A binder to this site on molluscan L-dopachrome isomerase has to cover hydrophobic side chains on helices fringed with glutamates and lysines, while also accommodating the N-terminus and a loop where opposite charges sit close together. Here the binder is an antibody Fv. The structures, and every verdict on whether binding rises, falls or holds, are computed rather than measured.

Target: MTLTSVSAVVKTNVPRQSIKKDFLSKFTEYLCETYNTESKRVIVEIHPDTHMMRGGLSAPMMNIEFYHNTDVISQTTKQKHATGMAKFMAEELRIPVDRVLVLFFDTRKCT

Starting Fv: VH: QVQLVQSGAEVKKPGSSVKVSCKASGYSLYISSISWVRQAPGQGLEYLGYIIVIIDEMNYNEKFKGRVTITADKSTSTAYMELSSLRSEDTAVYYCARRVFDVKKRRTYFVWGQGTMVTVSS VL: DVVMTQSPLSLPVTLGQPASISCRSSQSLLADDGDSYLNWFQQRPGQSPRRLIYKASNRDSGVPDRFSGSGSGTDFTLKISRVEAEDVGVYYCMQNLQRAWTFGQGTKLEIK

Backbone model:
Amino acid sequence: MTLTSVSAVVKTNVPRQSIKKDFLSKFTEYLCETYNTESKRVIVEIHPDTHMMRGGLSAPMMNIEFYHNTDVISQTTKQKHATGMAKFMAEELRIPVDRVLVLFFDTRKCT
Amino acid sequence: QVQLVQSGAEVKKPGSSVKVSCKASGYSLYISSISWVRQAPGQGLEYLGYIIVIIDEMNYNEKFKGRVTITADKSTSTAYMELSSLRSEDTAVYYCARRVFDVKKRRTYFVWGQGTMVTVSS
Amino acid sequence: DVVMTQSPLSLPVTLGQPASISCRSSQSLLADDGDSYLNWFQQRPGQSPRRLIYKASNRDSGVPDRFSGSGSGTDFTLKISRVEAEDVGVYYCMQNLQRAWTFGQGTKLEIK
């Protein structure tokens, strides 16, 4: 049985000082719980202080590139999973949910 | 320290419903999953279902055929299991449980609620 | 669903003697990381279940070294090298390879 592996690259204009020291650990826990996997199969990175604009606005925002190998994320479910990550980021970084964009990449299809 | 505290014992009549609560403390329920398990007197453990709270995804043991409903209230860090159309064979201790990742210590462990006795009798 | 089958279901043991419990799964619990996702739980009378072993052979924190787990894939064994009075209770195997957990029937360990 192939275990779920995920990698999240987070880019945001939120300042570095707004990111708590435990953010990566909490995001790892969220991904482990949501995708039924372990920390050794999870990679998270965050890039704060990024110059970004969406719809002509530089208000707080975030882009997440999410790499995965799981059928749990599909055309019919990906919006639910994107919303979950956006809710997590809203709680942790106070970014409005509608300004968090998630792009999903199935690594089994990107070889 | 993560704890799961369940609601108190209940006595119910056949045909009624019961809703058991499971309040999480020491950690946010919002980023976790909660599983529900029951144990009839002198019997083994039986899985009922789970909820992944943040994405609102539920799965139920088919044996119960729509009699079980699992929900969560994010604002109170409380999960609920409701069992409807109760029968005498539903008399059991009901447990909530979760897997806890301690990422810093690189350990996984289980936390169980104390159990809720539900007695179904006429 | 993954069906878990334990034997024996009743296990009377003399204090100080070894005990052995078998568990078989209907599907392989072996993952691509080389681990088998099989747990052993102990439930003492009147208490919530407590995990003893995870990933087939790893003792959980605070579990005495007289408890050991072995096996891979579909066949697993829990051994207690020297049974003590506090070991009385019911032992369950459980798979968590899939998110929907399934349990064995339980093995009731009693002192003769």
């Amino acid at each position: 049985m192939t275990l779920t592996s995920v990698s999240a690259v987070v880019k945001t204009n939120v300042p570095r000082q707004s990111i708590k020291k435990d953010f990566l650990s909490k995001f790892t826990e969220y991904l482990c719980e949501t995708y039924n996997t372990e920390s050794k199969r999870v990679i998270v990175e965050i890039h704060p202080d990024t110059h970004m604009m969406r719809g002509g606005l530089s208000a707080p925002m975030m882009n997440i590139e999410f790499y995965h190998n799981t059928d749990v994320i599909s055309q019919t479910t990906k919006q639910k999973h994107a919303t979950g990550m956006a809710k997590f980021m809203a709680e942790e970084l106070r970014i409005p949910v509608d300004r968090v964009l998630v792009l999903f990449f199935d690594t089994r299809k990107c070889t | 320290q993560v704890q799961l505290v369940q609601s108190g014992a209940e006595v119910k009549k056949p045909g009624s419903s019961v809703k058991v609560s499971c309040k999480a403390s020491g950690y946010s329920l919002y980023i976790s999953s909660i599983s529900w398990v029951r144990q009839a007197p002198g019997q083994g453990l039986e899985y009922l279902g789970y909820i992944i709270v943040i994405i609102d995804e539920m799965n139920y043991n088919e044996k119960f055929k729509g009699r079980v409903t699992i929900t969560a209230d994010k604002s109170t860090s409380t999960a609920y299991m409701e069992l409807s159309s109760l029968r005498s064979e539903d008399t059991a201790v009901y447990y909530c449980a979760r897997r806890v990742f301690d990422v810093k210590k690189r350990r996984t462990y289980f936390v169980w609620g104390q159990g809720t006795m539900v007695t179904v009798s006429s | 669903d993954v069906v878990m089958t334990q034997s024996p279901l009743s296990l009377p043991v003399t204090l100080g003697q070894p005990a052995s419990i078998s568990c078989r799964s209907s599907q392989s619990l072996l993952a691509d990381d080389g681990d088998s996702y099989l747990n052993w739980f102990q439930q003492r009378p009147g208490q919530s279940p407590r995990r003893l072993i995870y990933k087939a052979s790893n003792r959980d924190s605070g579990v005495p070294d007289r408890f050991s787990g072995s096996g891979s894939g579909t066949d697993f064994t829990l051994k207690i090298s020297r049974v003590e009075a506090e070991d009385v209770g019911v032992y369950y195997c459980m798979q968590n390879l899939q998110r929907a957990w399934t349990f064995g029937q339980g093995t009731k360990l009693e002192i003769k």

Numbering is sequential along each chain. Each mutant is built on the parent sequence, meaning the best design so far, and compared with it.

We begin with VH Y30→F in CDR-H1, where the tyrosine rests against target E91. Predicted binding stays level, so the swap is not kept. The phenylalanine touches target K87 and F88 as well as E91, and the hydroxyl seems dispensable.

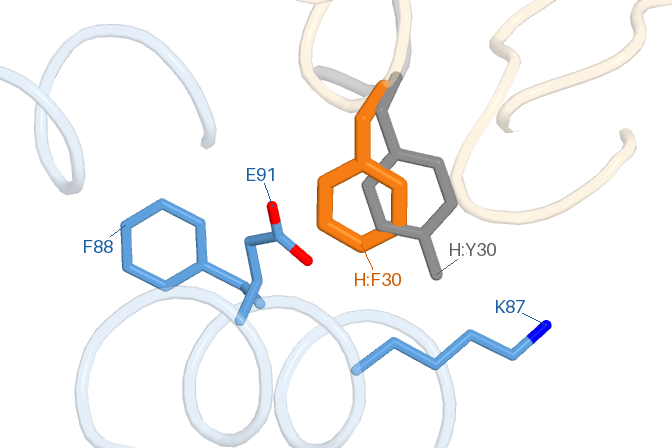
VH Y30→F, with the old side chain in gray, the new one in orange, and target K87, F88 and E91 in blue. Only one of the repeated predictions is pictured each time, with dashes for its possible hydrogen bonds; the description keeps to bonds found in a majority of the models.

VH I55→L alters a CDR-H2 residue lying against target K80 and H81. This variant is predicted to be a stronger binder and becomes the parent sequence. Leucine keeps those neighbours and adds target T34, probably because branching farther from the backbone fits the space between the helices better.

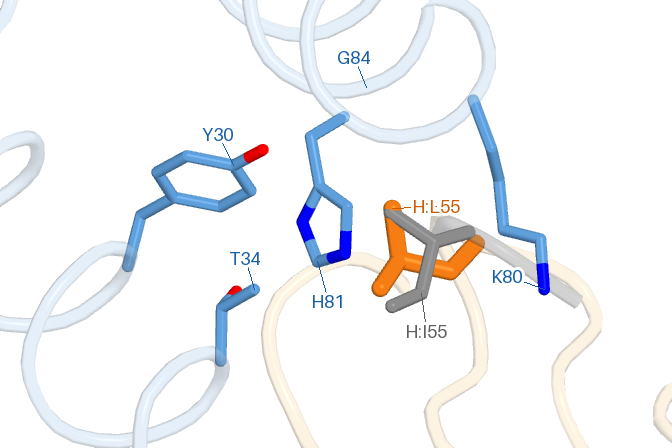
VH I55→L among target Y30, T34, K80, H81 and G84.

In CDR-H3, VH F101→Y adds a hydroxyl to a ring that only grazes target E29 and E33. The computed outcome is no change, and phenylalanine stays. The tyrosine meets target C32 and hydrogen-bonds to S39, which may only repay the cost of desolvating the hydroxyl.

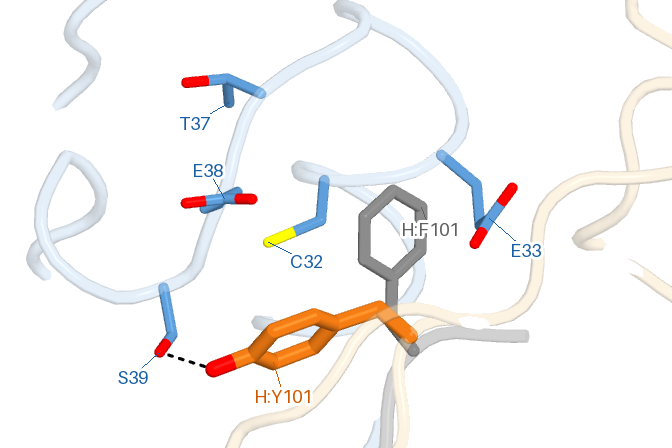
VH F101→Y with target C32, E33, T37, E38 and S39.

VL R99→Q replaces a CDR-L3 arginine that hydrogen-bonds to the backbone of target E33 and T34 and leans on N36. Modelled binding holds steady, and arginine remains. Glutamine retains only the target N36 contact, suggesting that those hydrogen bonds bring little net benefit.

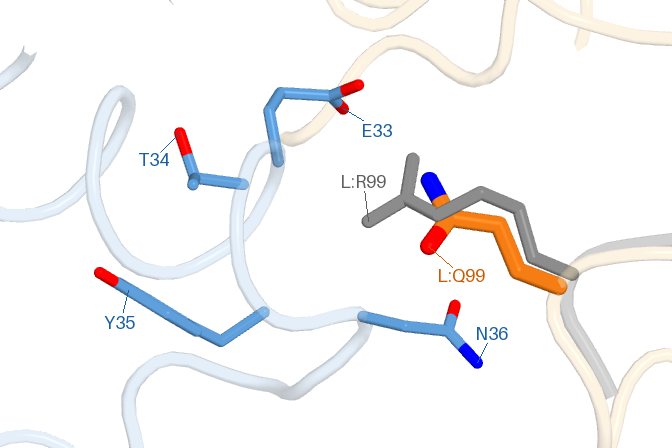
VL R99→Q beside target E33, T34, Y35 and N36.

VH V103→N puts an amide where a CDR-H3 valine touches target T28. The mutant is no different from the parent sequence in predicted binding and is set aside. Asparagine merely brushes target S25, so the valine's packing appears to matter little in this background.

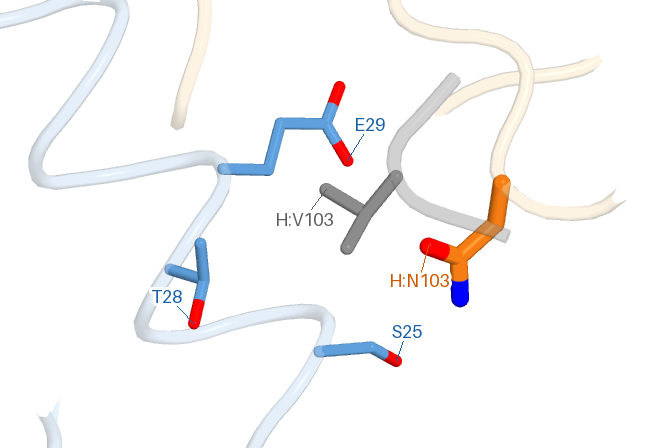
VH V103→N near target S25, T28 and E29.

With VH I31→Y, the residue replaced sits in CDR-H1 against target E29, Y30 and F88. The predicted result is an improvement, and the swap is carried forward. Tyrosine lies along target F88, E91 and E92 and hydrogen-bonds to E92, so it probably helps by combining packing with reach to a polar partner. Elsewhere, VH Y30 meets target K87 and VH V103 gains a backbone hydrogen bond to target E29, although the acidic VH D102 also approaches that glutamate.

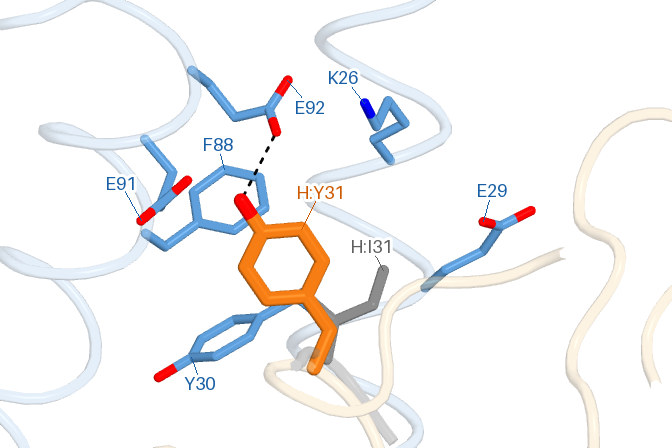
VH I31→Y among target K26, E29, Y30, F88, E91 and E92.

VH L29→F + VL L97→F changes a CDR-H1 leucine with no persistent target contact and a CDR-L3 leucine touching target M1. Predicted binding rises, and both swaps enter the parent sequence. VL F97 covers target M1 and L3 and makes a backbone hydrogen bond to N36. VH F29 still does not engage the target, though nearby VH Y31 now touches target Y30. The VL ring is the more obvious explanation, but the VH swap could be shaping its loop, and neither is tested alone.

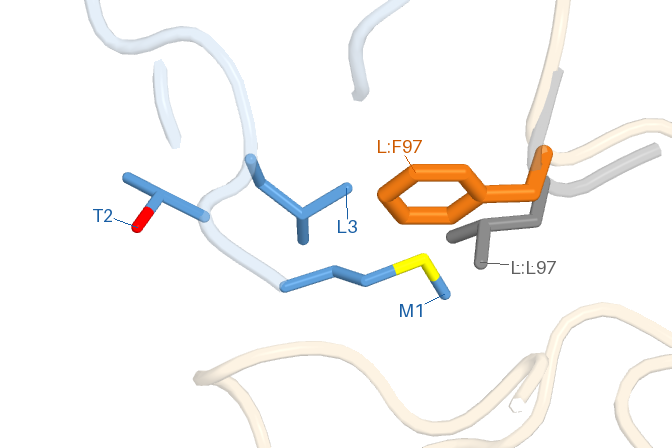
VL L97→F beside target M1, T2 and L3.

VH K104→N shortens a CDR-H3 side chain that rests on target S25. This variant is expected to bind as well as the parent sequence, which keeps its lysine. Asparagine hardly reaches the serine, so the contact looks peripheral.

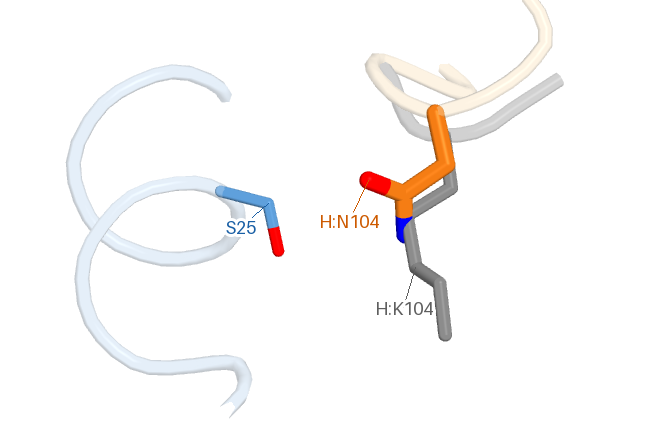
VH K104→N near target S25.

VH S32→R + VH R99→N replaces a CDR-H1 serine that skims target E33 and a CDR-H3 arginine hydrogen-bonded to target N36. The outcome is a large decline in predicted binding, and the pair is dropped. VH R32 forms salt bridges to target E29 and E33, while VH N99 loses the hydrogen bond and only grazes target E33. Farther off, VH E57 loses its salt bridge to target K80, and VH L55 leaves target T34. The bulky new arginine may disturb the fit, or the old one may be missed; the new salt bridges evidently do not compensate.

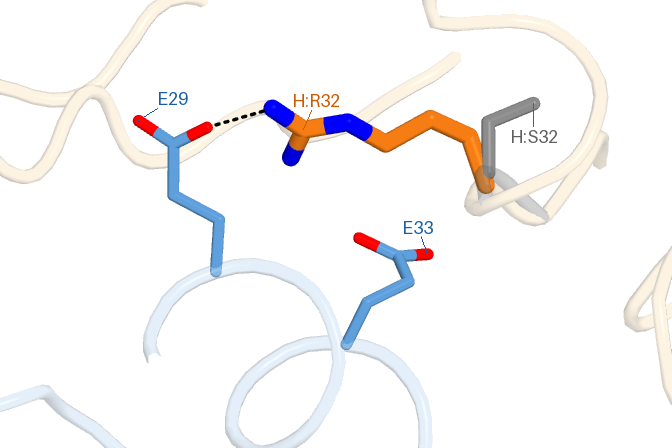
VH S32→R with target E29 and E33.

VH I54→L moves the branch point of a CDR-H2 residue nestled against target Y30, K87 and F88. Modelled binding drops, so isoleucine stays. Leucine keeps those partners and adds target G84, while VH Y30 loses target K87. The contacts do not clearly explain the drop, though the β-branched shape may fit better here.

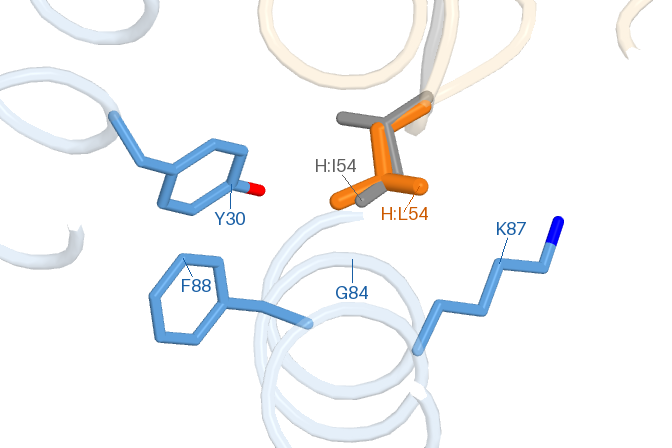
VH I54→L against target Y30, G84, K87 and F88.

VL D35→Y removes a CDR-L1 aspartate that forms a salt bridge with target K40. The mutant matches the parent sequence in predicted binding and is not adopted. Tyrosine makes only glancing contact with the lysine, whose pairing with VL D33 may be enough.

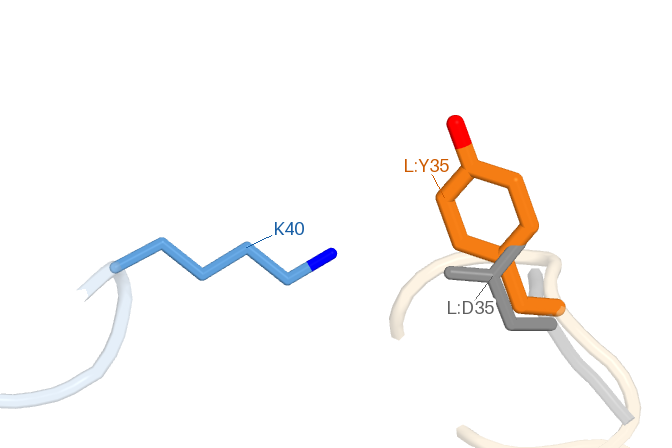
VL D35→Y beside target K40.

In the same loop comes VL D32→W + VL D33→W. VL D32 hydrogen-bonds to the backbone of target M1 and L3, touches T2 and pairs with R41. VL D33 lies against target L3 and pairs with K40, close to E38. This variant is predicted to be a far weaker binder and is discarded. VL W32 scarcely contacts target M1 and R41, VL W33 rests on target L3, K40 and R41, and VL F97 loses target L3. Indole bulk apparently cannot replace the network of salt bridges and hydrogen bonds, though the loss cannot be apportioned between the swaps.

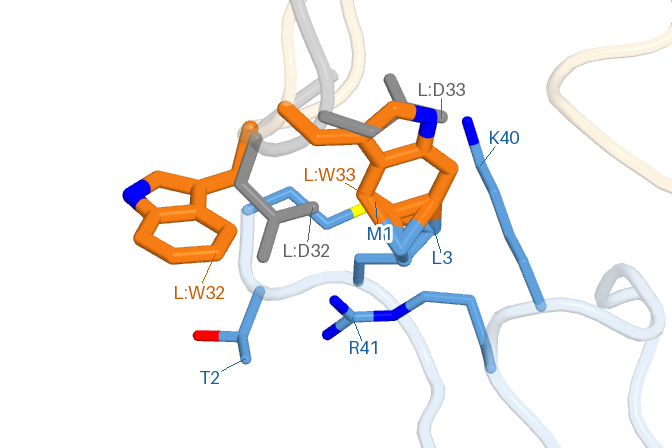
VL D32→W + VL D33→W with target M1, T2, L3, K40 and R41.

VH S33→D + VL F97→I changes a CDR-H1 serine that hydrogen-bonds to target E33 through both backbone and side chain, along with the ring over target M1 and L3. The computed outcome is a decline, and neither swap is kept. VH D33 retains the backbone bond but sets a carboxylate beside target E33, while VL I97 touches only target M1. Charge repulsion and lost packing could both contribute.

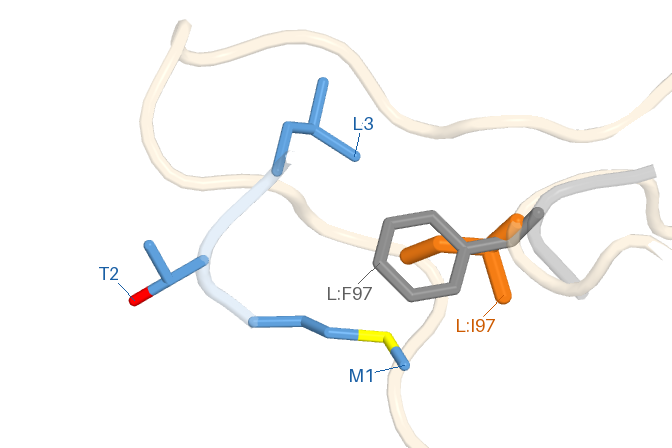
VL F97→I beside target M1, T2 and L3.

VH Y27→T replaces a CDR-H1 tyrosine hydrogen-bonded to target E29. Predicted binding stays level, and the parent sequence stands. Threonine makes no lasting contact with the target, which suggests that the hydrogen bond is worth little.

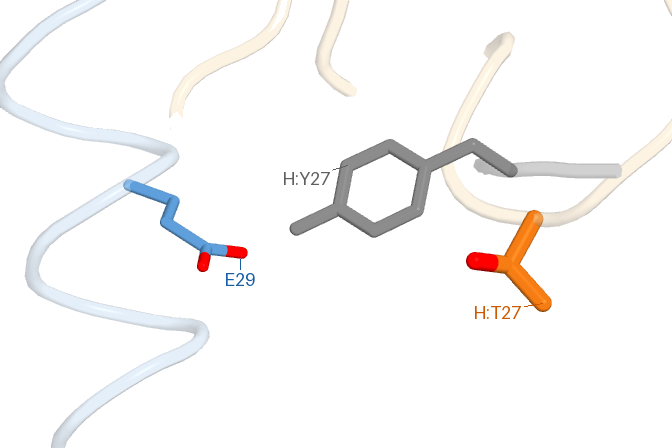
VH Y27→T near target E29.

VH Y31→R exchanges the tyrosine that spans target Y30, F88, E91 and E92. The mutant is no different from the parent sequence in modelled binding, so tyrosine is retained. Arginine lies along target K26, Y30 and F88 and forms a salt bridge to E29. VH Y30 takes over the hydrogen bond to target E92, while framework VH K74 loses its salt bridge to target E91. Tyrosine and arginine both seem to offer what isoleucine cannot: packing on the aromatic patch plus a polar tip for a glutamate.

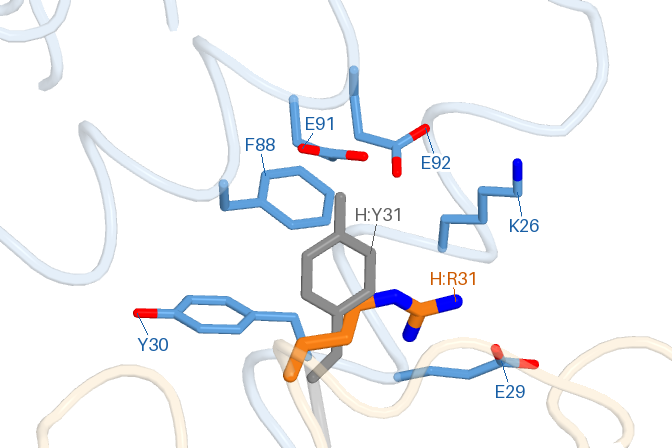
VH Y31→R among target K26, E29, Y30, F88, E91 and E92.

VH S33→E + VL Y37→K alters the serine bonded to target E33 and a CDR-L1 tyrosine that touches target L3 and hydrogen-bonds to E38. The result is a decline in predicted binding, and the pair is not kept. VL K37 stays on target L3 and forms a salt bridge to E38, but VH E33 faces the like charge of target E33. As with aspartate, repulsion is a plausible cause, although neither acid is tested alone.

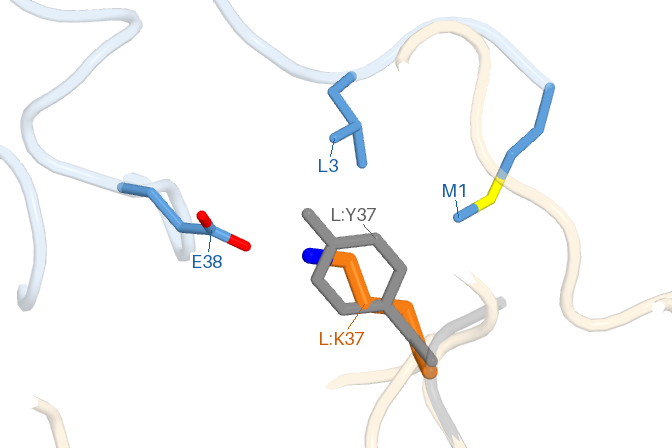
VL Y37→K with target M1, L3 and E38.

The top-ranked design carries VH L29→F + VH I31→Y + VH I55→L + VL L97→F. It is predicted to bind far better than the start, and its interface is modelled with confidence.

Final Fv: VH: QVQLVQSGAEVKKPGSSVKVSCKASGYSFYYSSISWVRQAPGQGLEYLGYIIVILDEMNYNEKFKGRVTITADKSTSTAYMELSSLRSEDTAVYYCARRVFDVKKRRTYFVWGQGTMVTVSS VL: DVVMTQSPLSLPVTLGQPASISCRSSQSLLADDGDSYLNWFQQRPGQSPRRLIYKASNRDSGVPDRFSGSGSGTDFTLKISRVEAEDVGVYYCMQNFQRAWTFGQGTKLEIK

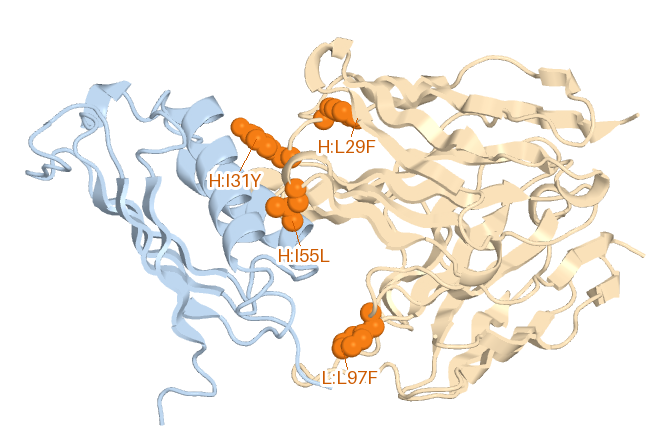
The final complex, with the target in pale blue, the binder in pale orange, and side chains that differ from the start as orange spheres.

On the target's helices, the predictions favor closely fitted hydrophobic residues: isoleucine at VH 54 against target Y30, K87 and F88, and leucine at VH 55 reaching target T34. VH 31 does best with a long, polar-tipped side chain, either tyrosine or arginine. Around target E33 and N36, the preferred arrangement is serines at VH 32 and 33 with arginine at VH 99. At the target's N-terminus and its K40 and R41, the models favor aspartates at VL 32 and 33 and phenylalanine at VL 97, the latter supported only alongside VH F29. VH 27, 30, 101, 103 and 104 and VL 35 and 99 each tolerate the swap tried. Allowing for the ambiguity of paired swaps, the predictions argue against an acid facing target E33, bulky aromatics at VL 32 and 33, and moving the arginine from VH 99 to VH 32.